Biochemist: The target is thioredoxin from Rudanella, and the site spans a helical stretch, neighbouring strands and loops.

Its sequence is: MHPGNSEIQPIRVPAKSTVLLIFMPPDRTDWQRSHLTDWAEAIKQRSAGALRVLKVEQANHPEVVQSFDIRQFPTLVLVQQGTERWRQEGPPNEITMALLDRQLTQ

The starting antibody Fv is: VH: EVQLVQSGAEVKKPGESLRISCKGSGYSFPNYYISWVRQMPGKGLEWMGRIFMADSTTNYSPSFQGHVTLSADKSISTAYLQWSSLKASDTAIYYCARNLIRSLIDFGSWGQGTLVTVSS VL: DIQMTQSPSSLSASVGDRVTITCRASQSISFLLNWYQQKPGKAPKLLIYAASFLQSGVPSRFSGRLSGTDFTLTISSLQPEDFATYYCQQGFSAPRTFGQGTKVEIK

Folding the sequences together gives this model.
Amino acid sequence: MHPGNSEIQPIRVPAKSTVLLIFMPPDRTDWQRSHLTDWAEAIKQRSAGALRVLKVEQANHPEVVQSFDIRQFPTLVLVQQGTERWRQEGPPNEITMALLDRQLTQ
Amino acid sequence: EVQLVQSGAEVKKPGESLRISCKGSGYSFPNYYISWVRQMPGKGLEWMGRIFMADSTTNYSPSFQGHVTLSADKSISTAYLQWSSLKASDTAIYYCARNLIRSLIDFGSWGQGTLVTVSS
Amino acid sequence: DIQMTQSPSSLSASVGDRVTITCRASQSISFLLNWYQQKPGKAPKLLIYAASFLQSGVPSRFSGRLSGTDFTLTISSLQPEDFATYYCQQGFSAPRTFGQGTKVEIK
Repeated sequence: MHPGNSEIQPIRVPAKSTVLLIFMPPDRTDWQRSHLTDWAEAIKQRSAGALRVLKVEQANHPEVVQSFDIRQFPTLVLVQQGTERWRQEGPPNEITMALLDRQLTQ
Repeated sequence: EVQLVQSGAEVKKPGESLRISCKGSGYSFPNYYISWVRQMPGKGLEWMGRIFMADSTTNYSPSFQGHVTLSADKSISTAYLQWSSLKASDTAIYYCARNLIRSLIDFGSWGQGTLVTVSS
Repeated sequence: DIQMTQSPSSLSASVGDRVTITCRASQSISFLLNWYQQKPGKAPKLLIYAASFLQSGVPSRFSGRLSGTDFTLTISSLQPEDFATYYCQQGFSAPRTFGQGTKVEIK
């Protein structure tokens, strides 16, 4: 499921870079974390490489969590050209994919 | 566009005090950090610390803790780097750089540098 | 403190060459590595953030890659304006730390 994402991604990035950050729940609530992982893989594959997806753990990236003012887990953050353009607090739901598609086509 | 303009070059003697400045221009809310980076002659870059412009919260590199003071005046978008007693080993170029919040970019904008020469 | 070890410390190359610079972190820093270019008498300039994303206005001949704690900066076809010193820097935790630098010189 992940073999092409972290190690064999193209080194070069287009001038308009886009990344989705998924701020993972810090508690080990199995359904949320595994659901988010599966959802992240689905969105990555659907985007055919146009969208890079990174899972962010508070324990590993406390300064990133603070910098993005993350107050609810999970939170989804779309970053374009290094800066936040959109966010959704709470887990992805039935309209999240459509909202992301709208952001990506703008 | 954000620009960082630093105060001019300084020539000092050991034991003297000094404060240098870094002024931001362009559209800018104070919700950002200014970092200070030292470059000794012929050497690489060393992060000294940073200050959050909105509330003046500071973080120092352990190597510089107690040796310099960072401060800010957000009303004029200006950060300061200060020594109470300079040493010859403080001879270097000092850069300021801006970190935005809600961004993956670290040190996206840099000042032009301030040369500080401390005669030995 | 996280040590960043760059290699080589210097290299000589000709216009048109492919140049690769390596930076190794002493511990995991995830994707939080940046690359800077510095020309003599000038401030550093951000080239790449978050390991592989080009800063706005940076030519596409520059690219970044990560594998574990190893990071590379590649210049696919060296241009005259690329002769400079390059630094990596970890943005994972304080204190922020830089590699020792790699000077790219004309052969």

How do they meet?

Structural biologist: All structures and binding effects here come from computer prediction, not from experiments. Numbering runs sequentially along each chain; binder residues carry VH or VL, and the others are the target's. CDR-H3 lies against F68, V79, G82 and E84, while VL reaches R52, H61 and E63.

Biochemist: The first step is VH L104T + VL F92L + VL R96D. What happens?

Structural biologist: Computed binding drops sharply. VH L104 originally rests against L21, F68 and V79, VL F92 meets N60, and VL R96 pairs with E63. The variant cannot be placed reliably, but a smaller hydrophobic surface and an acid facing E63 are plausible causes.

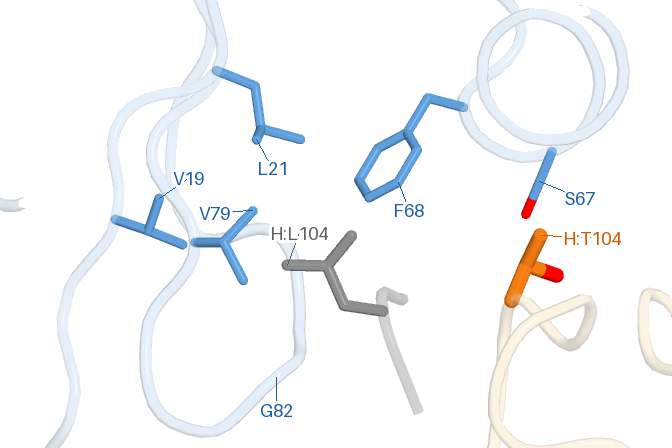
VH L104T is overlaid on the earlier pose near L21, F68 and V79, with the old side chain gray, the new one orange and target residues blue. Here and below, any dashes link polar atoms that lie close in one sampled model; the text follows the consensus of the predictions, so the two can differ.

Biochemist: And VH R102H + VH S103R + VL Y49E?

Structural biologist: It scores far below the start. Beforehand, VH R102 forms salt bridges with D69 and E84, and the other two hydrogen-bond to the G82 backbone. No dependable arrangement emerges afterwards, so the blame cannot be divided.

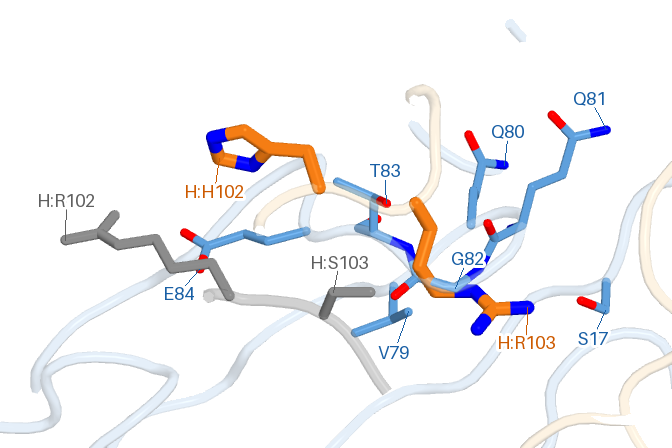
VH R102H + VH S103R is overlaid on the earlier pose near G82, T83 and E84.

Biochemist: What about VH F29S + VH I105Q + VL S52G?

Structural biologist: It comes out behind in the prediction. VH Q105 keeps the G82 contact and adds a hydrogen bond to the Q81 backbone, but VL G52 loses serine's bond to R52. That loss may matter, as may the change at VH 29, off the interface.

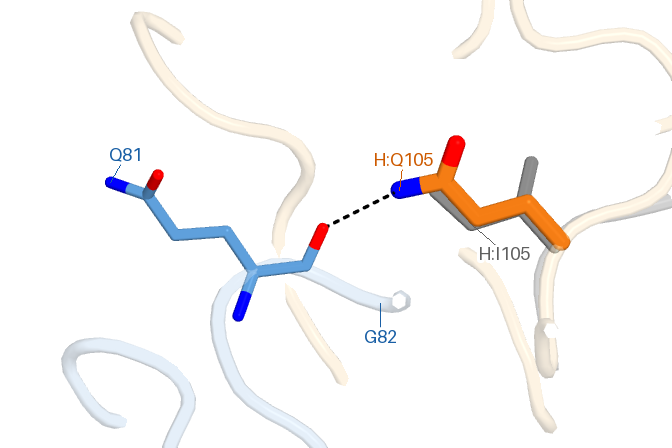
VH I105Q is shown beside Q81 and G82.

Biochemist: How does VH L104S + VL F53T + VL S93T fare?

Structural biologist: It scores about level with the start, which stays the current lead. The pose differs, however: VH S104 leaves the hydrophobic patch to hydrogen-bond with Q88, N93 and T96, and VL T53 loses phenylalanine's contacts around V19. The tie says little about serine at the original site.

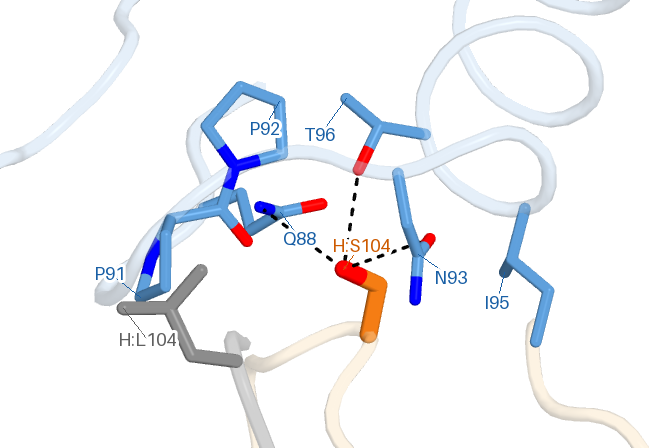
VH L104S appears near Q88, N93 and T96, with the old binder overlaid on the new pose.

Biochemist: And VH M53L + VL S52D + VL S93T?

Structural biologist: Computed binding goes up, and all three carry forward. At VL 52, a hydrogen bond to R52 becomes a salt bridge. Charge pairing is the likeliest reason, since VH 53 makes no steady contact and VL 93 only grazes E63, before and after.

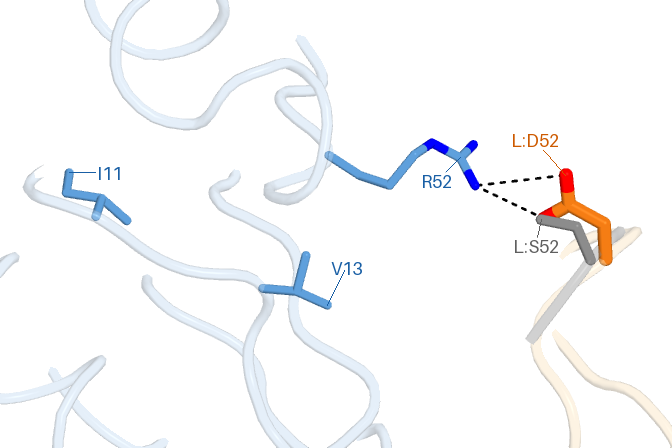
VL S52D is shown with I11, V13 and R52.

Biochemist: What does VH L100P + VL F92N + VL P95S do?

Structural biologist: It comes out ahead in the prediction and becomes the current lead. VL F92 lay against N60 and H61; the smaller, polar asparagine hydrogen-bonds to H61. The other two positions hardly engage the target, though moving prolines may reshape the loops. Elsewhere, VH R50 gains a salt bridge with E63 and VL F31 meets V56, while hydrogen bonds from the binder's backbone to the S67 and E63 side chains disappear.

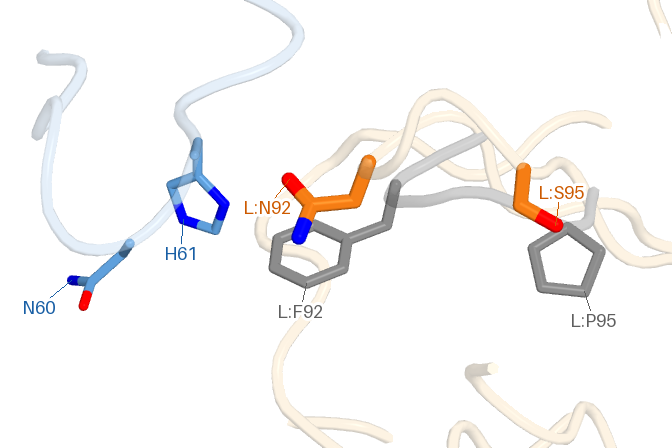
VL F92N + VL P95S is shown with N60 and H61.

Biochemist: Then VH N31H + VH S103T + VL N92F?

Structural biologist: That scores below the current lead. VH T103 retains serine's bond to G82, but VL F92 trades the H61 hydrogen bond for packing against N60. The pose also shifts and the V56 contact goes, so several losses could contribute.

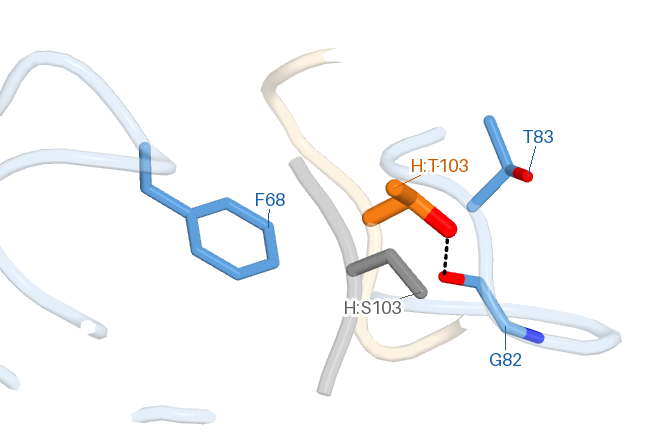
VH S103T appears beside F68, G82 and T83.

Biochemist: What comes of VH S103N + VH I105P + VL S30Y?

Structural biologist: A large fall in computed binding. VH N103 loses the hydrogen bond to G82, and VH P105, though still against G82, may constrain the loop. VL 30 switches its hydrogen bond from H61 to the K55 backbone. New contacts with Q66 and Q81 apparently do not compensate.

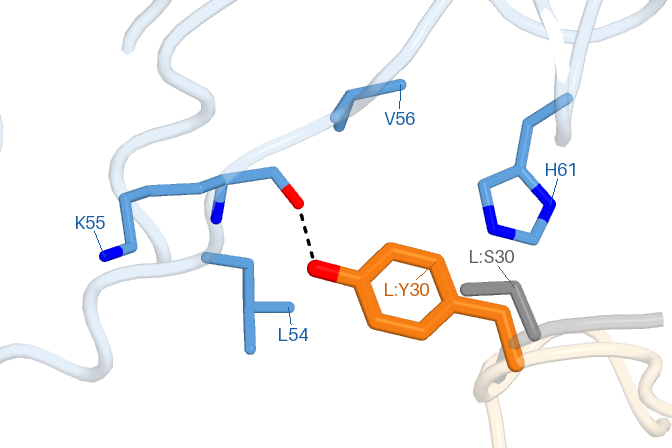
VL S30Y is shown among L54, K55, V56 and H61.

Biochemist: And VH R102N + VL T93S + VL R96Y?

Structural biologist: The prediction puts it far behind. VH N102 still touches F68 and E84, but loses arginine's salt bridges to D69 and E84 and its backbone bond with S67. VL Y96 gives up E63. Removing positive charge opposite these acids probably hurts.

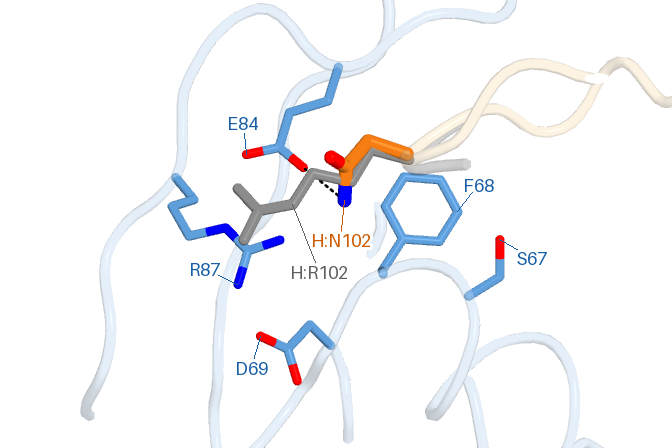
VH R102N is shown with F68, D69 and E84.

Biochemist: How about VH L104G + VL S28F + VL F53L?

Structural biologist: It scores far below the current lead, with no trustworthy placement. Glycine removes the side chain covering L21, F68 and V79, a likely cost. The aromatic ring against V19 and R52 goes too, and VL 28, formerly just brushing H61, becomes bulky.

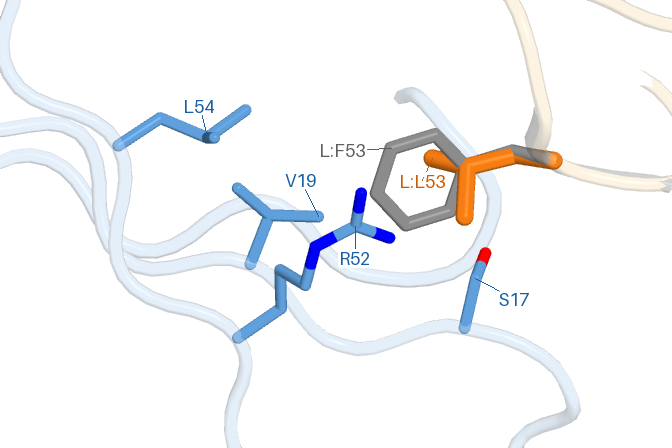
VL F53L is overlaid on the earlier pose near V19 and R52.

Biochemist: What about VH R102H + VH S103H + VL R96H?

Structural biologist: Computed binding goes down steeply. The old residues hold D69, E84, G82 and E63; where the new ones sit is uncertain. Histidine is shorter than arginine and mostly neutral, so it probably cannot replace the salt bridges.

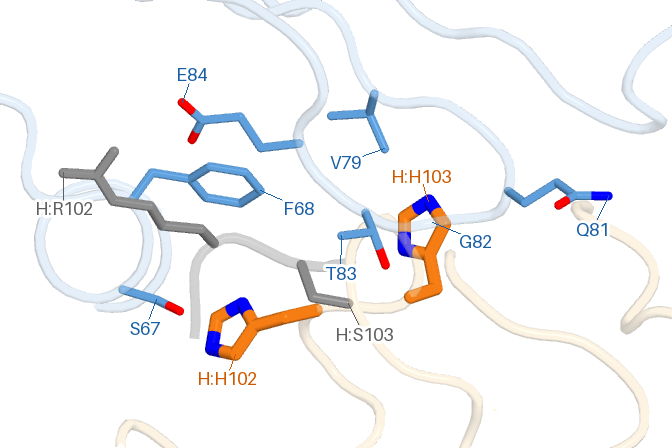
VH R102H + VH S103H is overlaid on the earlier pose near F68, G82 and E84.

Biochemist: And VH R102K + VL L32A + VL Y49P?

Structural biologist: Far behind in the prediction, again without a reliable pose. Lysine keeps the charge facing D69 and E84 but lacks arginine's broad hydrogen-bonding group. It may not be responsible, though: alanine shortens the side chain against V64, and proline replaces a framework tyrosine bonded to S17 and G82.

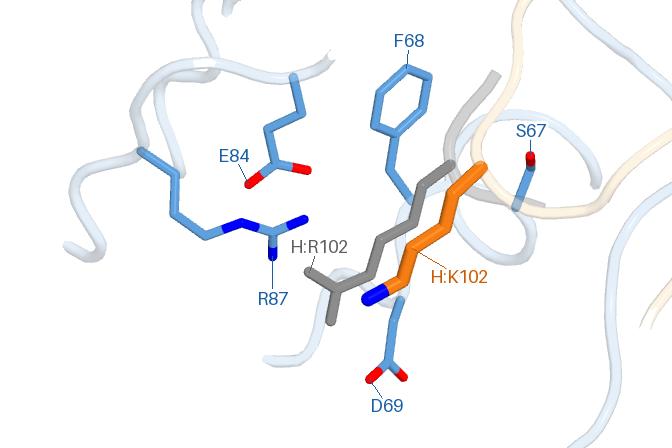
VH R102K appears with D69, E84 and R87.

Biochemist: How does VH P30T + VH T57G + VH I101K do?

Structural biologist: It scores above the current lead and replaces it. VH I101 only skimmed S67, whereas lysine rests against it and forms a salt bridge with D69, which VH R102 now also packs against. The other two positions make no steady contact, so the added charge pair is the likeliest explanation.

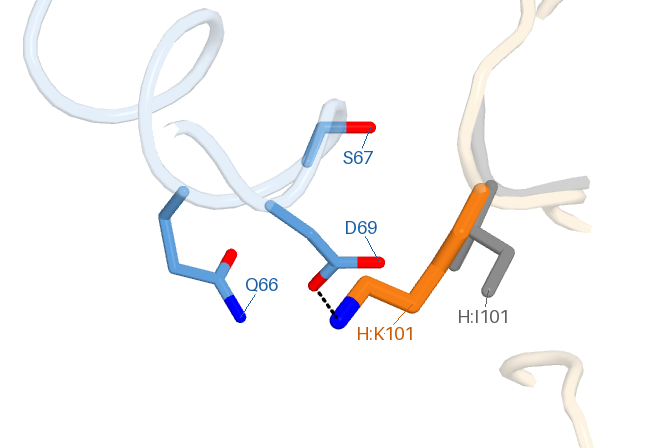
VH I101K is shown beside Q66, S67 and D69.

Biochemist: Then VH S28T + VL N92Y + VL S95A?

Structural biologist: Computed binding is essentially unchanged, so the current lead stays. VL Y92 exchanges the H61 contacts for packing against N60 and a hydrogen bond to its backbone. Perhaps one polar contact substitutes for another, which phenylalanine's side chain cannot offer. The other mutations lie off the interface.

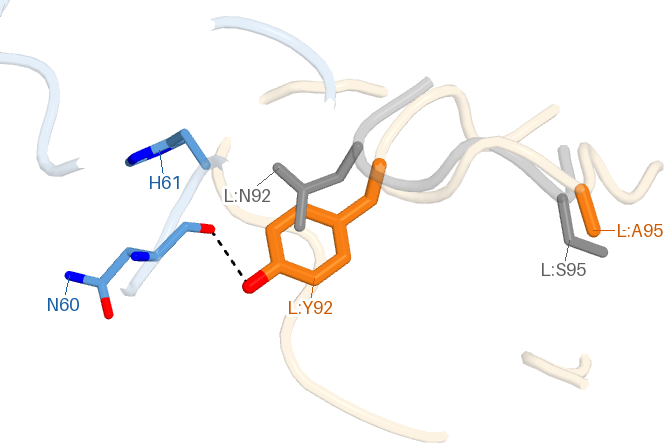
VL N92Y + VL S95A is shown with N60 and H61.

Biochemist: What does VL D52L + VL F53H + VL R96S give?

Structural biologist: Roughly a tie in the prediction, and it is not kept. The VL salt bridges to R52 and E63 vanish, as does the VL N92 bond to H61. In possible compensation, VL L52 leans on R52, VL H53 and the VL A50 backbone hydrogen-bond to it, and VL A94 meets E63. So VL R96 is dispensable in this combination.

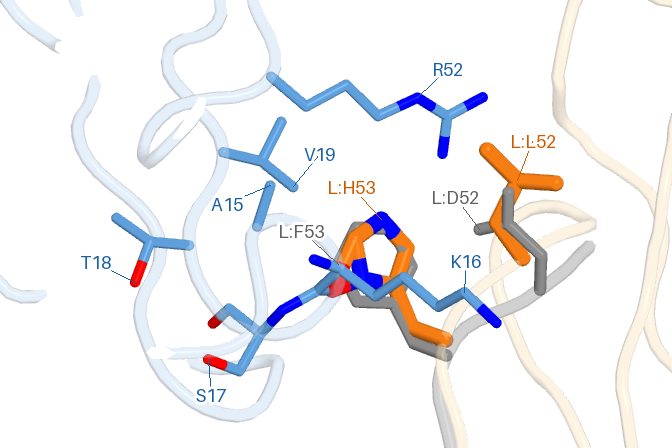
VL D52L + VL F53H appears near S17, V19 and R52.

Biochemist: And VH R50S + VH L104Q + VL I29Q?

Structural biologist: That step scores far below the current lead. E63 loses its salt bridges to both VH R50 and VL R96, and H61 its bond to VL N92. Polar VH Q104 keeps V79 and G82 but no longer meets F68. Lost charge pairing and poorer packing may both count.

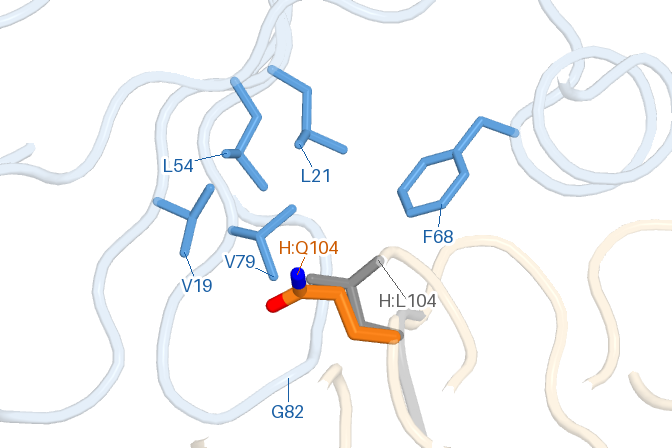
VH L104Q is shown with F68, V79 and G82.

Biochemist: What about VH S103T + VH L104I + VL R96I?

Structural biologist: Computed binding falls a long way. VH T103 and VH I104 preserve their predecessors' contacts, while VL I96 loses E63. Since losing that arginine is tolerated in another combination, the contacts do not fully explain the drop. Adjacent beta-branched residues might strain CDR-H3.

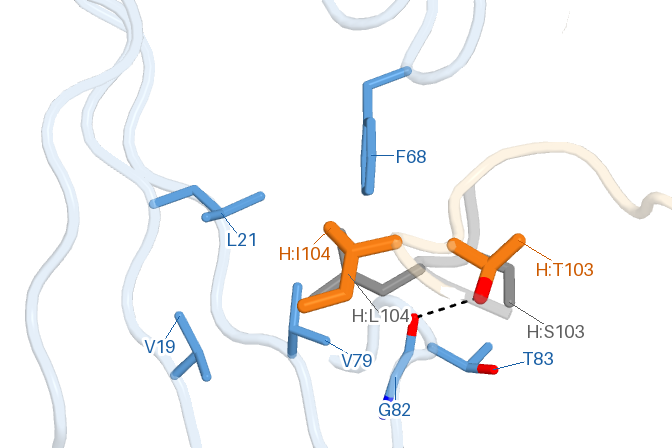
VH S103T + VH L104I is shown near F68, V79 and G82.

Biochemist: Which design is best overall?

Structural biologist: The one combining VH P30T + VH M53L + VH T57G + VH L100P + VH I101K with VL S52D + VL F92N + VL S93T + VL P95S. It comes out far ahead of the start in the prediction, with a confidently modelled interface.

Its sequence is: VH: EVQLVQSGAEVKKPGESLRISCKGSGYSFTNYYISWVRQMPGKGLEWMGRIFLADSGTNYSPSFQGHVTLSADKSISTAYLQWSSLKASDTAIYYCARNPKRSLIDFGSWGQGTLVTVSS VL: DIQMTQSPSSLSASVGDRVTITCRASQSISFLLNWYQQKPGKAPKLLIYAADFLQSGVPSRFSGRLSGTDFTLTISSLQPEDFATYYCQQGNTASRTFGQGTKVEIK

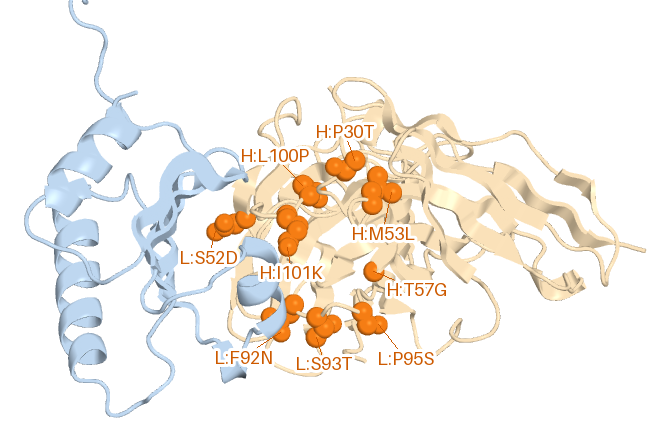
The final complex shows the target in pale blue and the binder in pale orange, with side chains that differ from the start as orange spheres.

Biochemist: So what does this target want from a binder?

Structural biologist: The predictions favor complementary charges around a hydrophobic contact. That means VH K101 and VH R102 facing D69, with the arginine also reaching E84; VH R50 and VL R96 facing E63; and VL D52 facing R52, although packing and hydrogen bonds can apparently stand in there. They favor leucine at VH 104 against F68 and V79, VH S103 and VL Y49 bonded to the G82 backbone, a ring at VL 53 against V19, and a hydrogen-bonding side chain at VL 92.

They disfavor replacing VH R102, leaving E63 without a positive partner, enlarging VH 103, and making VH 104 small or polar in this pose. Because the mutations come in groups, each of these preferences remains an inference.